Substitutions in an antibody Fv against PTS system transporter subunit IIB

The target was PTS system transporter subunit IIB: MNKKIVAVCESERSLNSLKMAANDLGFDLVYEIQENDNIKNELSIYDIEDASIVLFVTSDSIESIEKIDRFIDREFYEVDPKYIIEDAKSIVSEILIDLN

The starting Fv, with VH and VL each numbered sequentially, was: VH: QVQLVQSGAEVKKPGASVKVSCKGSGYDIRYAINHWVRQAPGQRLEWIGEIEVDDGDAKYNQKFKGRVTLTVDISASTAYMELSSLRSEDTAVYYCARAFMFLIYPASEIWGQGTLVTVSS VL: DVVMTQSPLSLPVTPGEPASISCRSSQSLLDSDGQIFLNWYLQKPGQSPQLLIYGDFRRASGVPDRFSGSGSGTDFTLKISRVEAEDVGVYYCMQFLQYPRTFGQGTKVEIK

Co-folded model of the target and the binder:
Amino acid sequence: MNKKIVAVCESERSLNSLKMAANDLGFDLVYEIQENDNIKNELSIYDIEDASIVLFVTSDSIESIEKIDRFIDREFYEVDPKYIIEDAKSIVSEILIDLN
Amino acid sequence: QVQLVQSGAEVKKPGASVKVSCKGSGYDIRYAINHWVRQAPGQRLEWIGEIEVDDGDAKYNQKFKGRVTLTVDISASTAYMELSSLRSEDTAVYYCARAFMFLIYPASEIWGQGTLVTVSS
Amino acid sequence: DVVMTQSPLSLPVTPGEPASISCRSSQSLLDSDGQIFLNWYLQKPGQSPQLLIYGDFRRASGVPDRFSGSGSGTDFTLKISRVEAEDVGVYYCMQFLQYPRTFGQGTKVEIK
């Protein structure tokens, strides 16, 4: 079964890099984008609860994430968007190894 | 499996140098930040320094500046700490630890088993 | 250097009971965004340290939810809601806001 990764991205650029990694590695990706306190493609509670891991791909602190309470019981990683933009496939590969 | 394996115990005389190795496996060392920490008998943990593996950028605790050198051999997946001009107070267990530079906080941090360095005349 | 001070230094506990460990820093561990730069480690007998709690009181992977952190500024607390036998060892706080990174003295938790 494929791992399901839930992502909160700060930009389309970060998200697009993750989408390419999902295709290459074969994991399921469900996502939202948060820009200027706005949520685009807001994640459902079901998506969050079903996730293998939550990734916050943001430069800002987790306290600035809108509706952060949705994630209160989830394990998560805070990933620097710079590395996701450069090579999301390698970064997510390392995260998936770490989860096992 | 993901792990850090350090070189064996060393006994040194004052004034000598020691080089401790820390071999990583099961992860991509290019994204690693290797930290070095020591613990003298009965004492607290003491941070020595860190090195970002990809570019060799190192930061040192000023207490050790001039005596410690951190290096990496990417092809061997091994980080090294060399401490020179050894003194009896350098007797300690030396630990390496790895964090990932792509994580804003060290959510994934693993430690080596430690290397006892004994400095005695 | 930022001085980290733990209390108590020795904490005998009864299994199933809560435990609380204090860590105080000589200066604030908040950055300009209010994020906290404090880790908690456990060093079990004969083992290397392991990360328990990092940053804004986040549990490291695999750490049970009976461990929690709280505090702000210069005063921080690690709590174990129900101590188990596997929780014995020495607990350290460490700040990583400023270089050099510095540790507290350690708090030895043991079953009485």

Binding was never measured, and every structure and outcome described here was predicted by computation.

Round 1 combined VH A107F with VL Q35H and R58W. VH Ala107 in CDR-H3 had rested on target Tyr77, VL Gln35 in CDR-L1 on target Ser61, and VL Arg58 in CDR-L2 on target Phe76, with a salt bridge to target Glu78. Carrying all three, the modelled complex appeared about as stable as the starting design, which remained the incumbent. VH Phe107 added target Phe76, VL Trp58 added target Ile62, and VL His35 hydrogen-bonded to target Glu78. These gains may have offset the loss of the salt bridge.

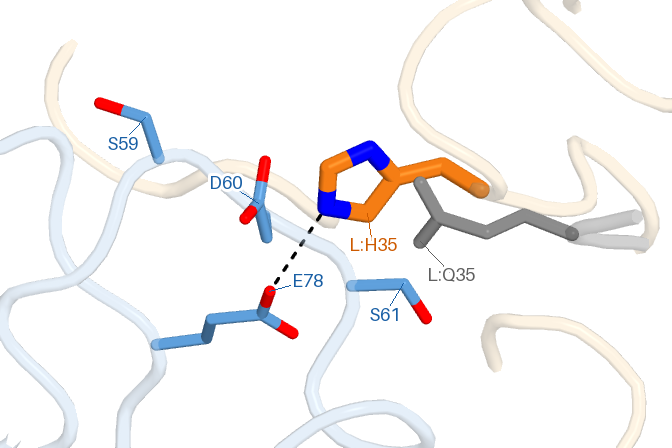
VL Q35H, with the old side chain gray, the new one orange, and target Ser59, Asp60, Ser61 and Glu78 blue. Here and below, any dashes link polar atoms that lie close in one sampled model; the text follows the consensus of the predictions, so the two can differ.

Round 2 tried VL Q35Y alone, replacing the glutamine beside target Ser61. The prediction was that it likely left complex formation unaffected, and it was not kept. The tyrosine lay against target Asp60 and Ser61 and hydrogen-bonded to the backbone of the former, additions that apparently counted for little.

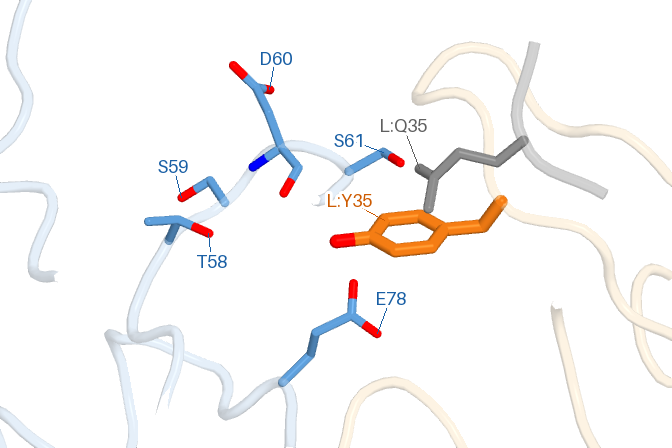
VL Q35Y beside target Thr58 to Ser61 and Glu78.

Round 3 paired VL Q35Y with VH L103I, at a CDR-H3 leucine that touched target Tyr77. When both were introduced, predicted binding was looser. The Fv could not be placed reliably, so no new contacts could be read. Since the tyrosine alone had been neutral, the isoleucine was the likelier cause, perhaps because it branches closer to the backbone.

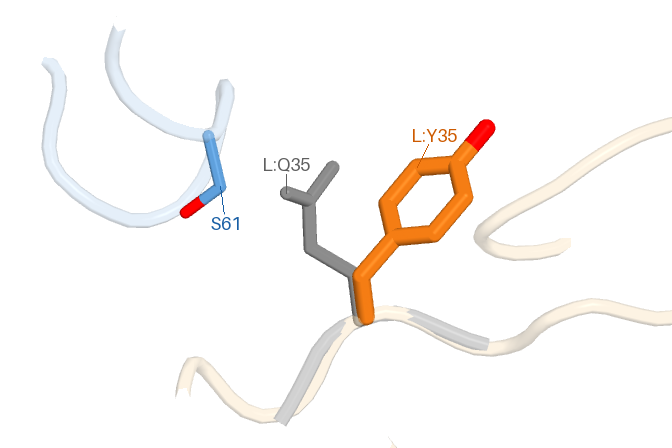
VL Q35Y near target Ser61, with the variant laid onto the earlier design's pose.

Round 4 replaced two aspartates through VH D54R and VL D56V. VH Asp54 in CDR-H2 had made no lasting contact, while VL Asp56 in CDR-L2 had sat near the like charge of target Glu63. The change seemed to help predicted binding greatly, and this variant became the incumbent. VH Arg54 formed a salt bridge with target Glu86, and VL Val56 had no regular partner. Shedding negative charge plausibly suited this acidic surface, although neither substitution was tested alone.

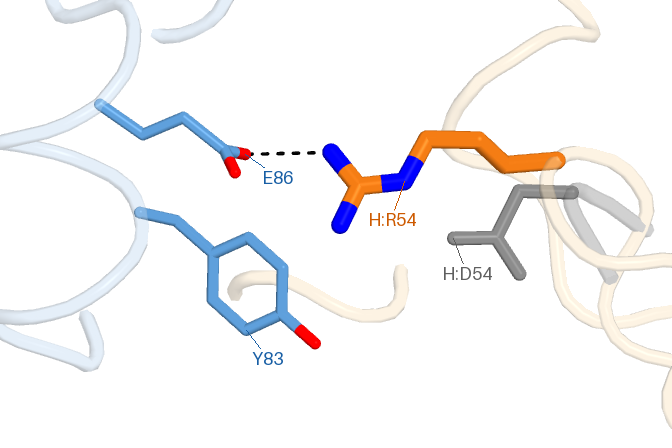
VH D54R with target Tyr83 and Glu86.

Round 5 made VH D28R and R54V. VH Asp28 in CDR-H1 had made a backbone hydrogen bond to target Glu94 despite their like charges, and VH Arg54 had paired with target Glu86. With both adopted, the target was expected to be held about equally tightly, so the incumbent stayed. Neither new residue engaged the target, but VH Arg30 gained a salt bridge to target Asp87 and a backbone hydrogen bond to target Glu94, which may have compensated.

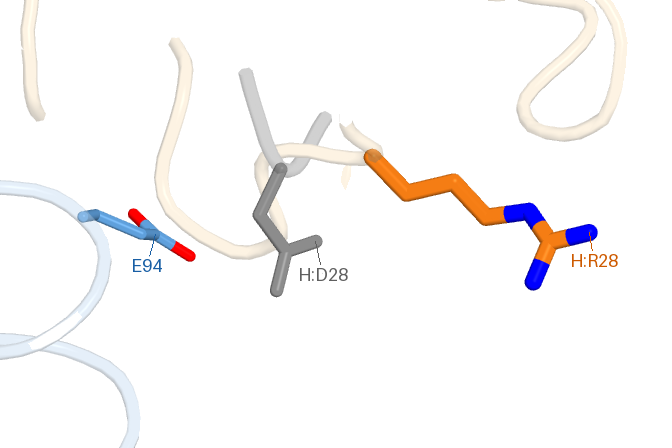
VH D28R with target Glu94.

Round 6 joined VH F102E to VL S61I. VH Phe102 in CDR-H3 had nestled among target Tyr83, Ile91, Glu94 and Ile95, its backbone bonded to that of target Asp80, while VL Ser61 had only grazed target Glu75. Carrying the pair, the computed complex appeared far less stable than the incumbent. No dependable arrangement emerged. A carboxylate would probably be costly in a largely hydrophobic site bordered by acids, though the two effects were not separated.

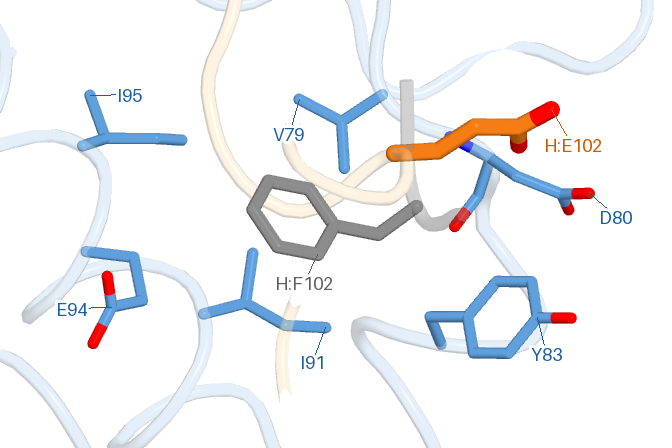
VH F102E among target Val79, Asp80, Tyr83, Ile91, Glu94 and Ile95, with the variant laid onto the earlier design's pose.

Round 7 combined VH R54V and L103Q with VL D33Y. The arginine had paired with target Glu86 and the leucine had touched target Tyr77, whereas VL Asp33 in CDR-L1 had no consistent contact. In the prediction, the set strongly disfavored complex formation. VH Val54 met target Tyr83, VH Gln103 stayed on target Tyr77, and VL Tyr33 hydrogen-bonded to target Glu63. However, the Fv shifted and VH Phe102 lost its backbone bond to target Asp80, suggesting that CDR-H3 was less well seated.

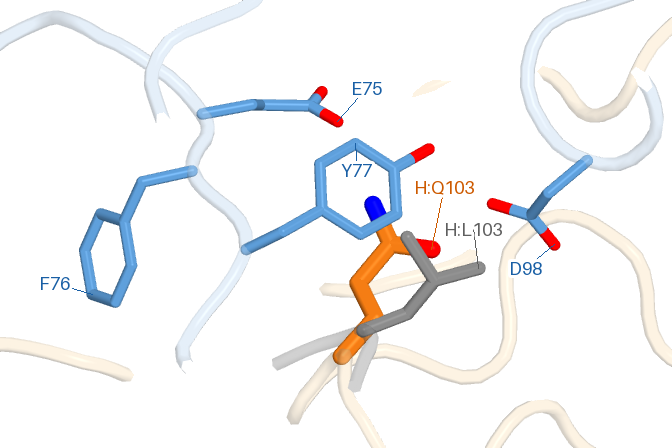
VH L103Q with target Glu75, Phe76, Tyr77 and Asp98, with the old binder laid onto the new pose.

Round 8 tested VH F102M alone, exchanging the ring that lay among target Tyr83, Ile91, Glu94 and Ile95. Introducing it gave far looser predicted binding. Methionine kept the backbone bond and reached target Val79, but lost target Glu94 and Ile95. A slim, flexible chain probably could not fill the site as the ring had.

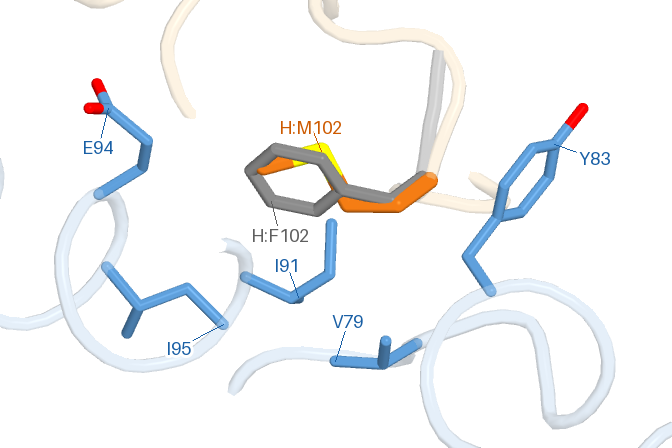
VH F102M among target Val79, Tyr83, Ile91, Glu94 and Ile95.

Round 9 made VH Y31N with VL R58Y and S61R. VH Tyr31 in CDR-H1 had covered target Ser90 and Ile91, VL Arg58 had engaged target Phe76 and Glu78, and VL Ser61 had brushed target Glu75. The change seemed to hurt modelled binding. VH Asn31 hydrogen-bonded to target Ser90, VL Tyr58 did so to target Glu63, and VL Arg61 formed a salt bridge with target Glu75. These links may not have repaid the loss of the CDR-H1 ring and the bridge to target Glu78.

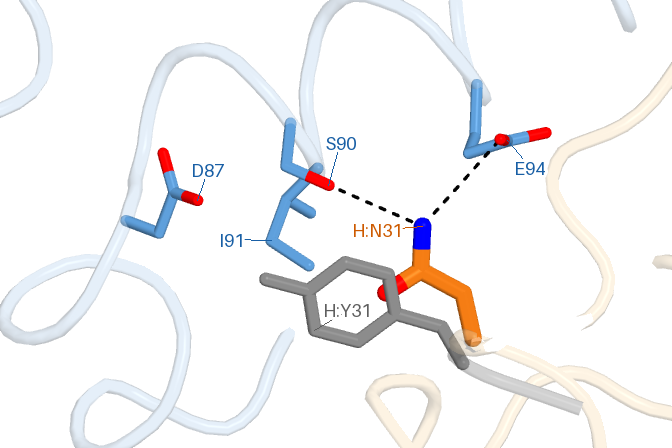
VH Y31N with target Asp87, Ser90, Ile91 and Glu94.

Round 10 introduced VL F57S in CDR-L2, where the phenylalanine had leaned on target Ile62. Were it adopted, the target was predicted to be held more weakly. Serine made no persistent contact, which suggested that this small hydrophobic patch had been useful.

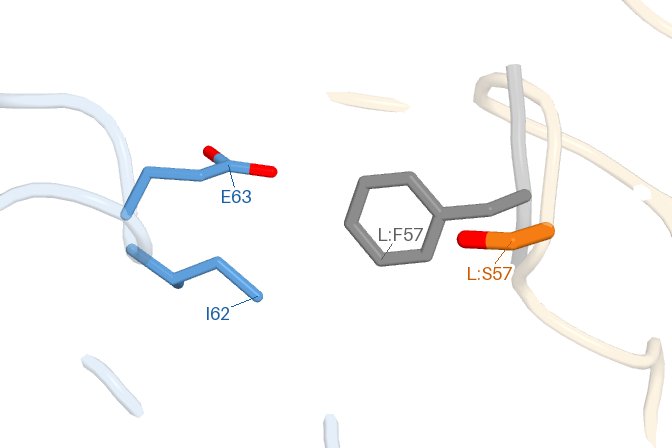
VL F57S with target Ile62 and Glu63.

Round 11 tried VL Q35H by itself. In the incumbent, the glutamine only skimmed target Ser59, Asp60 and Ser61. Carrying the histidine, the modelled complex appeared more stable, and the variant became the incumbent. VL His35 settled against target Ser61, and neighboring VL Gly34 gained a backbone hydrogen bond to the same serine. The compact ring may have seated CDR-L1 better, a benefit not apparent in round 1, where the background and accompanying substitutions differed.

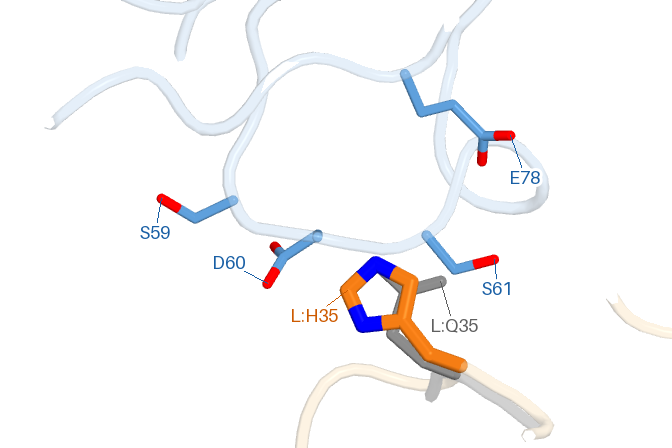
VL Q35H beside target Ser59, Asp60, Ser61 and Glu78.

Round 12 made VH R98N at the base of CDR-H3, where the arginine had no sustained contact with the target. Once it was introduced, computed binding was looser. The asparagine also lacked a partner, while VH Tyr31 regained target Ile91 and VL Arg58 left target Phe76. These contacts did not clearly explain the result.

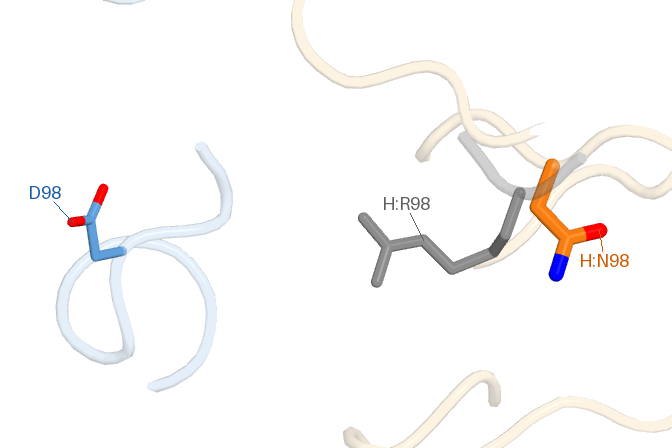
VH R98N with target Asp98.

Round 13 combined VH F100H and M101D in CDR-H3 with VL D33N. VH Phe100 had touched target Glu94, and VH Met101 target Tyr83. VL Asp33 by now shared a backbone hydrogen bond with target Ser61 but lay near the like charge of target Asp60. The change seemed to help predicted binding, and all three substitutions entered the incumbent.

VH His100 hydrogen-bonded to target Asp98, and VL Asn33 kept the backbone bond and touched target Ser59, while VH Asp101 scarcely reached target Tyr83. VH Tyr31 and Glu52 also gained hydrogen bonds to target Ser90 and Tyr83, respectively. Added polar pairing and relief of repulsion were plausible reasons, but no single substitution could be credited.

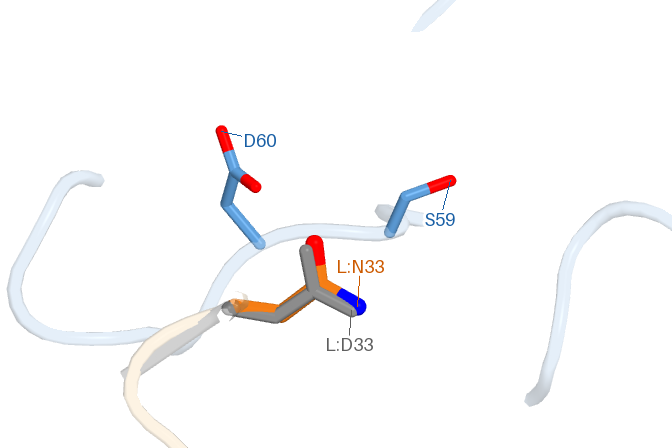
VL D33N with target Ser59 and Asp60.

Round 14 tested VH S108L, at a CDR-H3 serine that hydrogen-bonded to target Asp98. With leucine adopted, the target was expected to be held much more weakly. The leucine found no stable contact, and the bonds from VH His100 to target Asp98 and from VH Glu52 to target Tyr83 also disappeared. The small hydroxyl side chain probably supported a wider polar network.

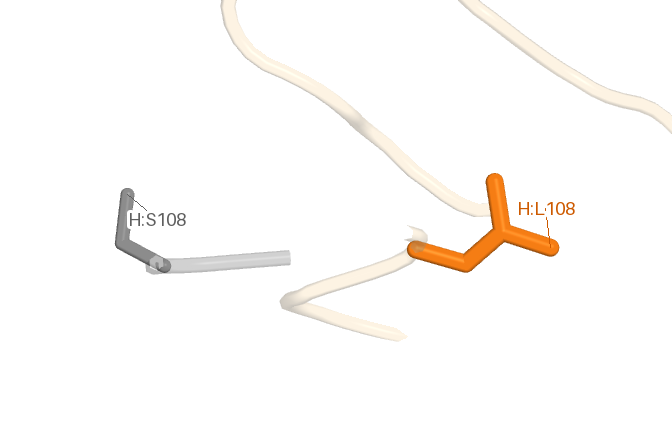
VH S108L, with the old binder laid onto the new pose and no target residue close enough to be drawn.

Round 15 made VH F102Y, adding a hydroxyl to the ring that contacted target Tyr83, Ile91, Glu94 and Ile95. By prediction, it likely disfavored complex formation. Tyrosine retained those contacts and the backbone bond, and it reached target Val79 as VH Leu103 lost that residue. So small a rearrangement explained little, though a hydroxyl may be costly to bury among hydrophobic side chains.

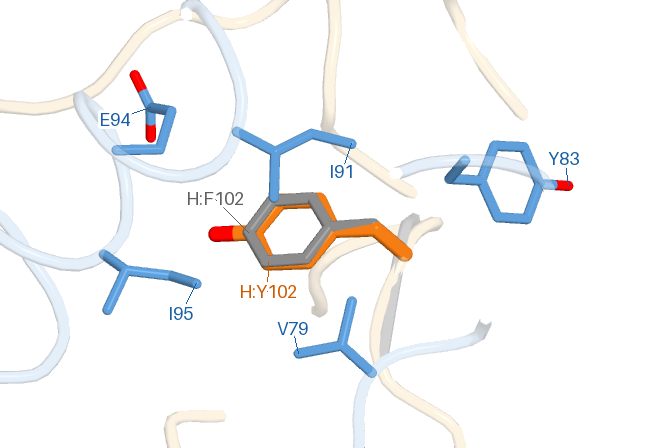
VH F102Y among target Val79, Tyr83, Ile91, Glu94 and Ile95.

Round 16 combined VH H100F and D101A with VL H35Y. VH His100 had bonded to target Asp98, VH Asp101 had lightly touched target Tyr83, and VL His35 had rested on target Ser61. Carrying these substitutions, the modelled complex appeared far less stable than the incumbent. VH Phe100 moved to target Glu94, VH Ala101 met target Tyr83, and VL Tyr35 bonded to the target backbone from Thr58 to Asp60. Losing the hydrogen bonds from VH His100 to target Asp98 and from VH Tyr31 to target Ser90 may have outweighed these gains.

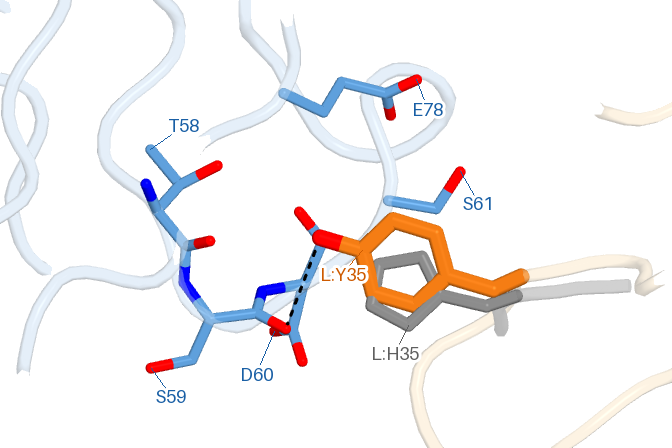
VL H35Y beside target Thr58 to Ser61 and Glu78.

Round 17 introduced VH A107Y, where the alanine had sat against target Tyr77. It was predicted to disfavor complex formation strongly. The tyrosine kept that contact and added a hydrogen bond to target Glu75, so the contacts did not account for the decline. Bulk alone was a doubtful explanation, since phenylalanine had been tolerated here within the combination of round 1.

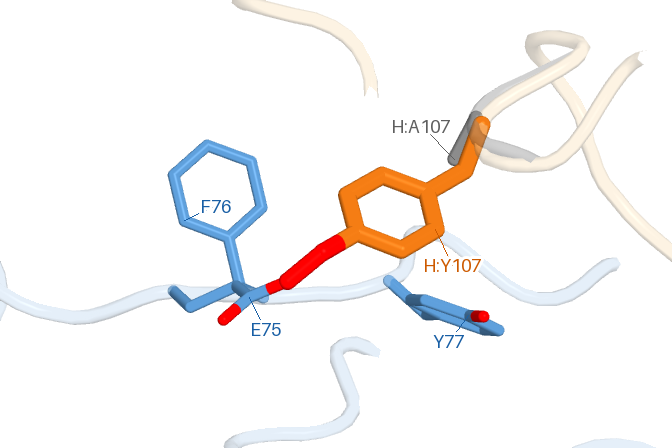
VH A107Y with target Glu75, Phe76 and Tyr77.

The best design of the series was the incumbent from round 13, predicted to bind far better than the start. It carried VH D54R, F100H and M101D together with VL D33N, Q35H and D56V: VH: QVQLVQSGAEVKKPGASVKVSCKGSGYDIRYAINHWVRQAPGQRLEWIGEIEVRDGDAKYNQKFKGRVTLTVDISASTAYMELSSLRSEDTAVYYCARAHDFLIYPASEIWGQGTLVTVSS VL: DVVMTQSPLSLPVTPGEPASISCRSSQSLLDSNGHIFLNWYLQKPGQSPQLLIYGVFRRASGVPDRFSGSGSGTDFTLKISRVEAEDVGVYYCMQFLQYPRTFGQGTKVEIK

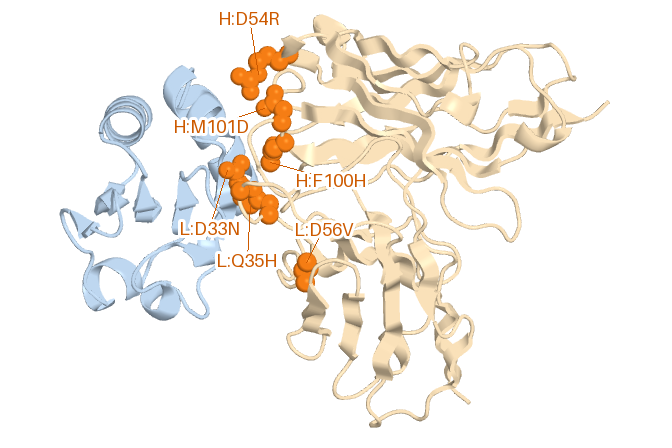
The whole final complex, with the target pale blue, the binder pale orange, and side chains that differ from the start as orange spheres.

The predictions favored an interface centered on CDR-H3, with the backbones of VH Phe102 and Ile104 bonded to those of target Asp80 and Glu78. VH position 102 preferred phenylalanine to methionine or tyrosine against target Tyr83, Ile91 and Ile95. Beside target Tyr77, no variant improved on leucine at VH 103 and alanine at VH 107. Target Asp98 was best served by hydrogen-bonding partners, namely serine at VH 108 and, on evidence from combined substitutions only, histidine at VH 100.

Around that center, the predictions favored histidine at VL 35 against target Ser61, phenylalanine over serine at VL 57, and arginine over asparagine at VH 98. The best design also kept VH Tyr31 on target Ser90, met target Glu86 and Glu78 with arginines at VH 54 and VL 58, and had neutral residues at VL 33 and 56, where aspartates had faced target acids. Each of those two arginines could be replaced in one combination without evident cost. The predictions argued against disturbing the hydrophobic center, removing the hydrogen bonds to target Asp98, or assuming that a larger side chain with more contacts would bind more tightly.